Interviewer: The target is an acylphosphatase from Bacteroidota, and its site spans a helix and neighboring parts of loops and a strand.

The target sequence is: MVKHYDITLYYESQIEGFRFSIMAKALQLNITGYVRRQLSDCVFIEAEGEEKELEEFIAWCKKGPLGTQITNVDFTEGEVKGFQTFEIQHR

The starting minibinder, 68 residues long, is: SLAEELERILKRFDSMSPEELARIIERLMEEASEKYKPKLKYIADALEYEGDKKEAKAAIKIFIGLLQ

This is the structural model for those sequences.
Amino acid sequence: MVKHYDITLYYESQIEGFRFSIMAKALQLNITGYVRRQLSDCVFIEAEGEEKELEEFIAWCKKGPLGTQITNVDFTEGEVKGFQTFEIQHR
Amino acid sequence: SLAEELERILKRFDSMSPEELARIIERLMEEASEKYKPKLKYIADALEYEGDKKEAKAAIKIFIGLLQ
């Protein structure tokens, strides 16, 4: 059953390829949605997929993509929107 | 293969301008499967509109790993 999470990743400093690595991991786990920069210290993700893959994705985010120092992860379950792929939004 | 093309780009990456690199990525994008075009577009846009070779290089390395 597909579930939806809104996720905000907070970090101390973003390194090159950070959002691209998030997309790559999402695709590996068959997660659809997007990632975008929200503020200078965080990115916002809407992620849809099977519960166990979403749990793995969130755990991976907490560990720090590319070794980034993650200071906080907020996530909340939401209604499924039916994303067809996973994208990086440029704004 | 796309992975082999991207590896060839990495070998000469530092010696090429963002503009030259963007053209090469755009040509790869024209021939690539539809599922890869958004990833290639991200890389090309980073090069063309931002001149950001560091971001593009990181994305190419990650993309090669995705293709294997």

How do they meet?

Designer: All structures and binding effects here are computed predictions, not laboratory measurements. The binder's third and fourth helices gather around target Phe20, and the fourth also meets target loop residues Glu16 and Gly17. Each trial mutates the incumbent, the best design so far, and is compared with it.

Interviewer: What does A59K do?

Designer: It is computed to be strongly unfavorable. Binder Ala59, in helix 4, rests against target Phe20, whereas the lysine variant has no reliable placement. A long, charged side chain probably fits poorly beside that ring.

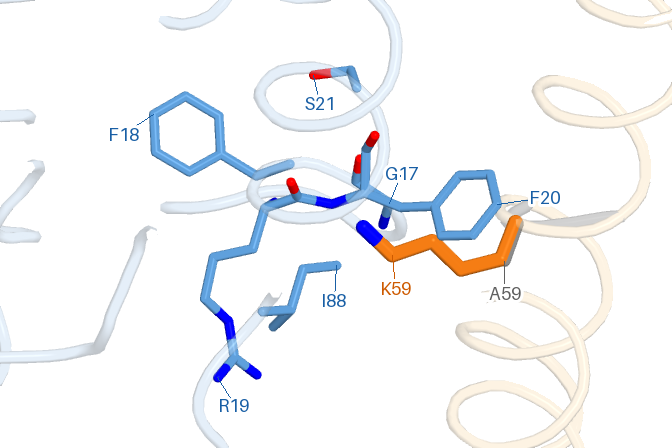
A59K overlaid on the incumbent's pose, with the old side chain gray, the new one orange, and target residues, including Gly17, Phe20 and Ile88, blue. Only one of the repeated predictions is pictured each time, with dashes for its possible hydrogen bonds; only those that persist from model to model count as bonds in the text.

Interviewer: And A59S?

Designer: That is computed to be roughly neutral. Serine keeps alanine's contact with target Phe20, suggesting that a small side chain is tolerated even when polar. The incumbent retains alanine.

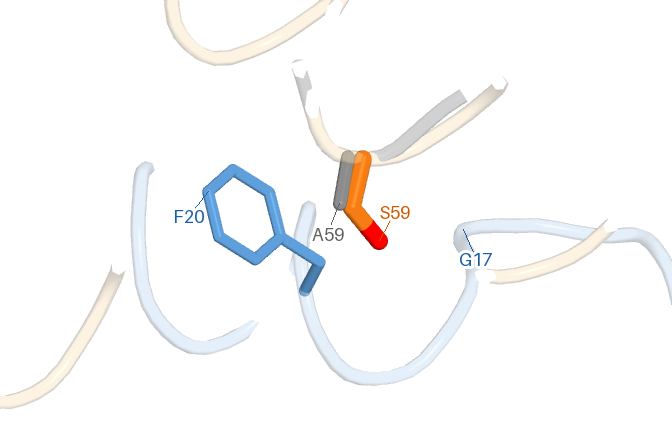
A59S beside target Gly17 and Phe20.

Interviewer: How does F63D fare?

Designer: It is expected to hurt. Binder Phe63, in helix 4, lies against target Phe20, and with aspartate the docking becomes uncertain. The likely cost is trading a hydrophobic contact for a charge that prefers water.

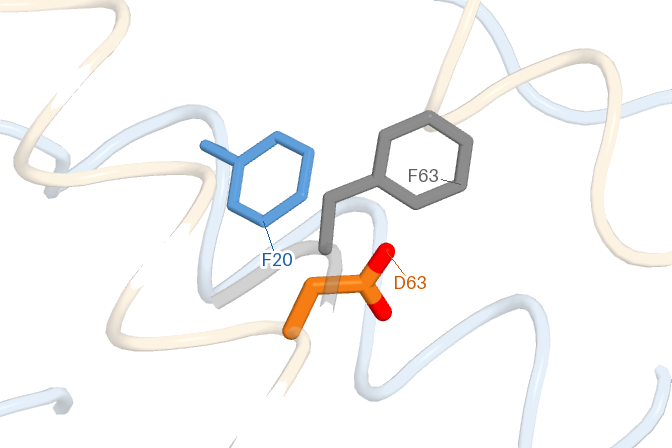
F63D with target Phe20.

Interviewer: What about K54F?

Designer: This mutation is computed to be unfavorable. Binder Lys54, in helix 4, leans on target Glu16, while the variant lacks a dependable pose. Lysine's positive charge may complement the glutamate in a way that phenylalanine cannot.

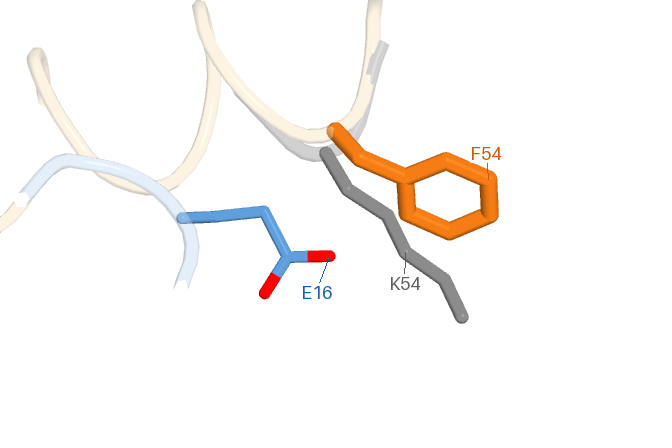
K54F next to target Glu16.

Interviewer: What happens with A58L?

Designer: It is expected to hurt badly. Binder Ala58, also in helix 4, sits against target Glu16. With leucine no clear arrangement emerges, perhaps because the extra bulk holds the helix away from the target's loop.

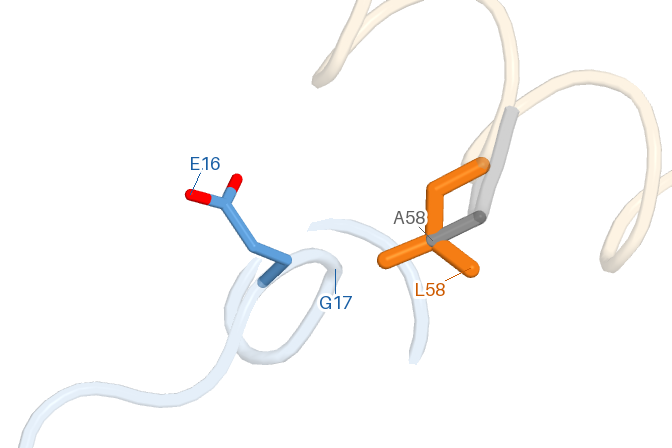
A58L near target Glu16 and Gly17.

Interviewer: And the E55V trial?

Designer: Valine is computed to be highly unfavorable. Binder Glu55, in helix 4, hydrogen-bonds to the backbone of target Gly17. Valine's side chain cannot make such a bond, which may be why the variant cannot be placed with confidence.

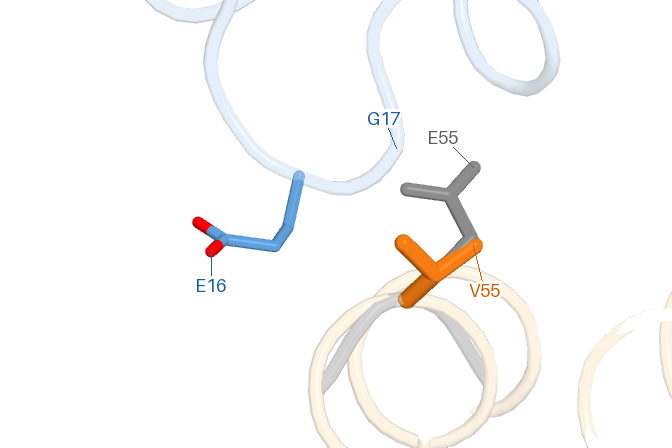
E55V superimposed on the incumbent's pose, with target Glu16 and Gly17.

Interviewer: How about E55T?

Designer: Threonine is also expected to hurt greatly, and leaves the pose unresolved. Its hydroxyl can form hydrogen bonds, but the side chain is probably too short to reach target Gly17 as glutamate does.

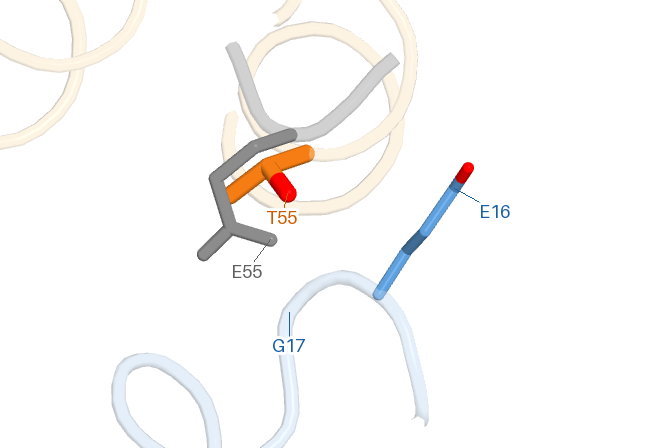
E55T alongside target Glu16 and Gly17.

Interviewer: What comes of E48K?

Designer: It is expected to make little difference. At binder position 48, in helix 3, neither glutamate nor lysine touches the target consistently, which plausibly explains why reversing the charge is tolerated. The mutation is not kept.

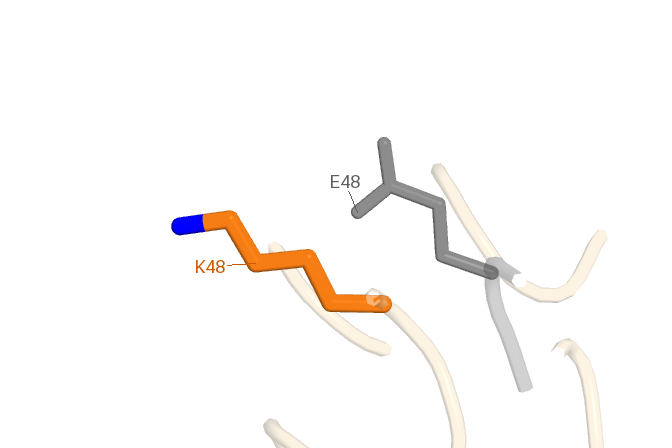
E48K, with no target residue close enough to draw.

Interviewer: What does L66K do?

Designer: It is computed to be very unfavorable. The binder's Leu66, in helix 4, only grazes target Ala24, yet with lysine the complex is poorly defined. So light a contact does not by itself explain so large an effect.

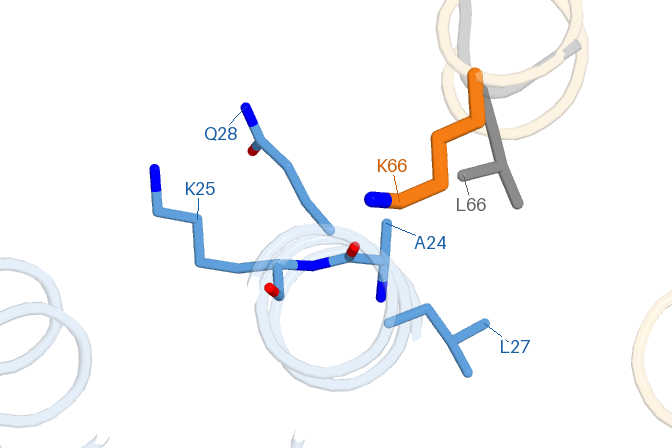
L66K laid onto the incumbent's pose, near target Ala24, Lys25, Leu27 and Gln28.

Interviewer: And E55R?

Designer: Arginine is expected to hurt severely. The bond from binder Glu55 to target Gly17 gives way to an uncertain pose. Arginine is long enough, but it donates hydrogen bonds where glutamate accepts them, so its chemistry may be mismatched to that backbone.

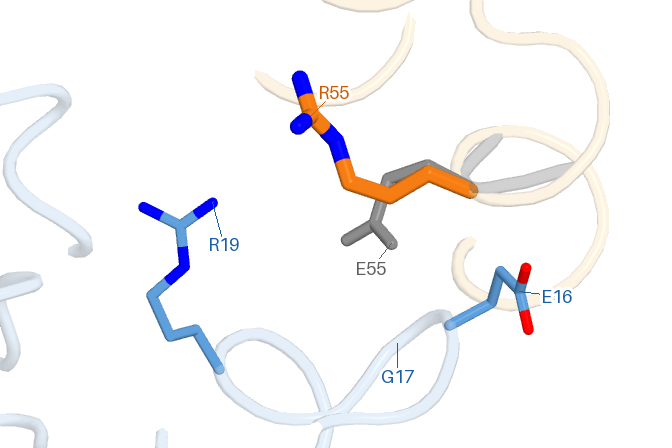
E55R overlaid on the incumbent's pose, with target Glu16, Gly17 and Arg19.

Interviewer: How does I62W turn out?

Designer: This one is computed to be strongly unfavorable. Binder Ile62, in helix 4, nestles among Gly17, Phe20 and Leu66 of the target. The tryptophan variant finds no convincing fit, and I suspect its double ring overfills that space.

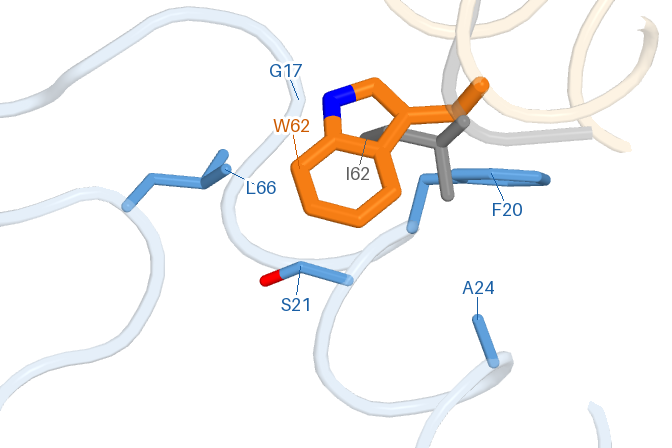
I62W among target Gly17, Phe20, Ser21, Ala24 and Leu66.

Interviewer: What about F63R?

Designer: It is expected to hurt a great deal. Where phenylalanine meets target Phe20, arginine yields no trustworthy arrangement. Both charges fare poorly at binder position 63, which suggests a need for nonpolar surface.

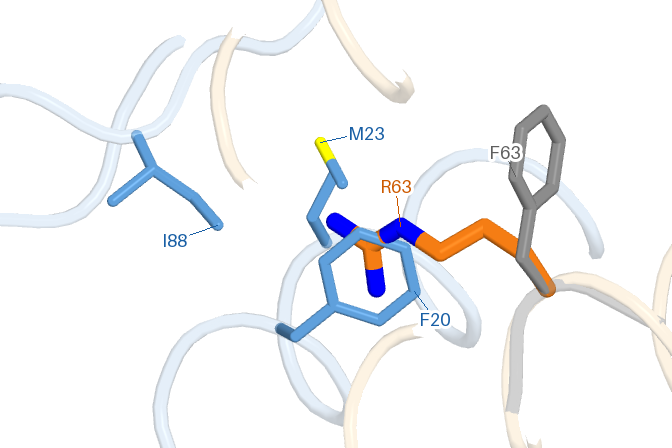
F63R superimposed on the incumbent's pose, with target Phe20, Met23 and Ile88.

Interviewer: And E55H?

Designer: Histidine is computed to be unfavorable, though less so than valine, threonine or arginine. The docking is again uncertain. Histidine can accept a hydrogen bond, but glutamate's reach and negative charge together seem to suit target Gly17 better. The starting design remains the incumbent.

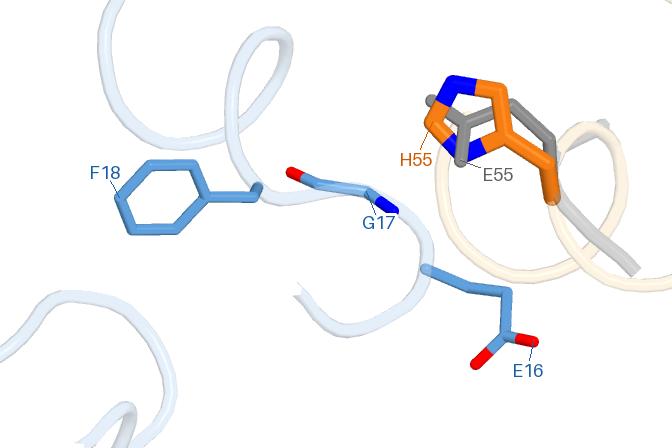
E55H laid onto the incumbent's pose, beside target Glu16, Gly17 and Phe18.

Interviewer: What happens with F63L?

Designer: It is expected to help, and this variant becomes the incumbent. Binder Leu63 touches target Phe20 just as phenylalanine does, so the contacts do not explain the gain. Unlike aspartate and arginine, leucine keeps the position hydrophobic, and its smaller shape may settle more easily against the ring.

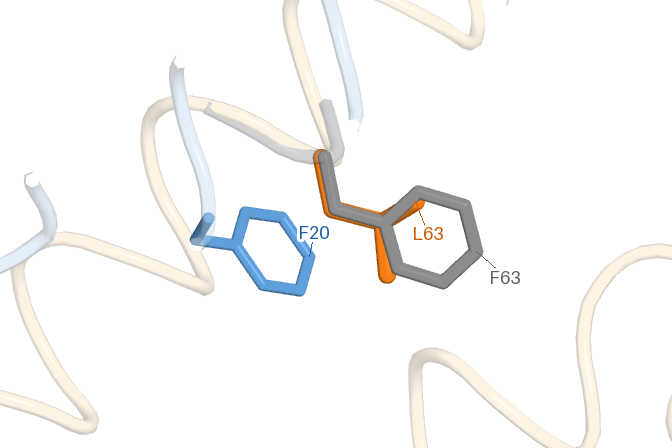
F63L beside target Phe20.

Interviewer: How does K39M fare?

Designer: It is computed to be strongly favorable, and joins F63L in the incumbent. Binder Lys39, in helix 3, lies against target Phe20 and Met23. Methionine keeps both contacts and adds target Ala24, while binder Lys35 and Tyr36 now reach target Leu27. Methionine is flexible like lysine but uncharged, which probably lets the helix sit more closely along this nonpolar patch.

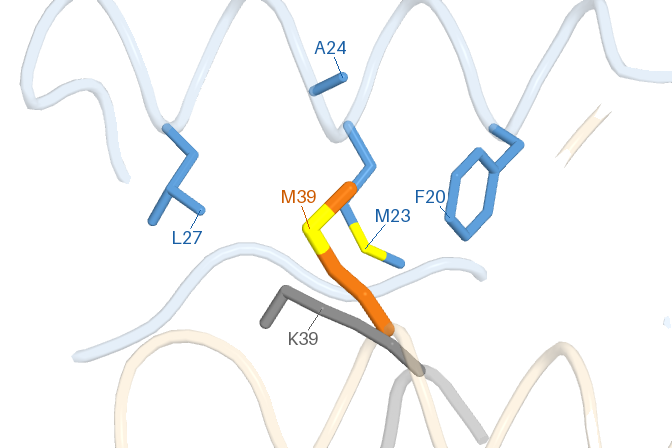
K39M with target Phe20, Met23, Ala24 and Leu27.

Interviewer: What about L66I?

Designer: That mutation is expected to hurt, so leucine stays. In the incumbent, binder Leu66 rests on target Ala24 and Gln28, which isoleucine only brushes. Binder Lys35 and Tyr36 also lose target Leu27, although binder Met39 picks it up and binder Tyr42 gains target Met23. Isoleucine branches nearer the backbone, which may shift how the helices meet the target.

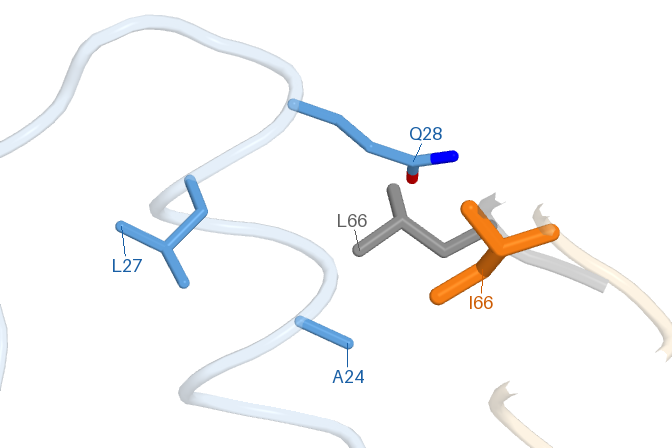
L66I near target Ala24, Leu27 and Gln28.

Interviewer: Where does that leave the design?

Designer: The best overall is K39M/F63L. It is computed to be far more favorable than the start, with a confidently predicted interface.

Its sequence is: SLAEELERILKRFDSMSPEELARIIERLMEEASEKYKPMLKYIADALEYEGDKKEAKAAIKILIGLLQ

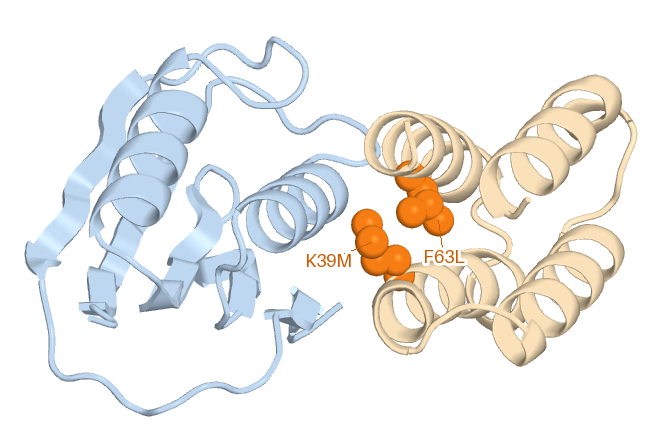
The whole final complex, with the target pale blue, the binder pale orange and the K39M/F63L side chains as orange spheres.

Interviewer: What does this target want from a binder?

Designer: The predictions favor a hydrophobic cradle around target Phe20, formed by binder Met39, Tyr42, Ile43, Ala59, Ile62 and Leu63. Within it, they prefer methionine to lysine at 39 and leucine to phenylalanine at 63. Farther along the target's helix, binder Lys35 and Tyr36 cover target Leu27, and binder Leu66 meets target Ala24 and Gln28. At the loop, they favor binder Glu55 bonding to the backbone of target Gly17, with binder Lys54 and a small Ala58 against target Glu16.

On the binder, they argue against bulky replacements at 58, 59 and 62, charge at 63, phenylalanine at 54, and giving up Glu55. Position 66 does better with leucine than with lysine or even isoleucine, so shape appears to matter as well as hydrophobicity.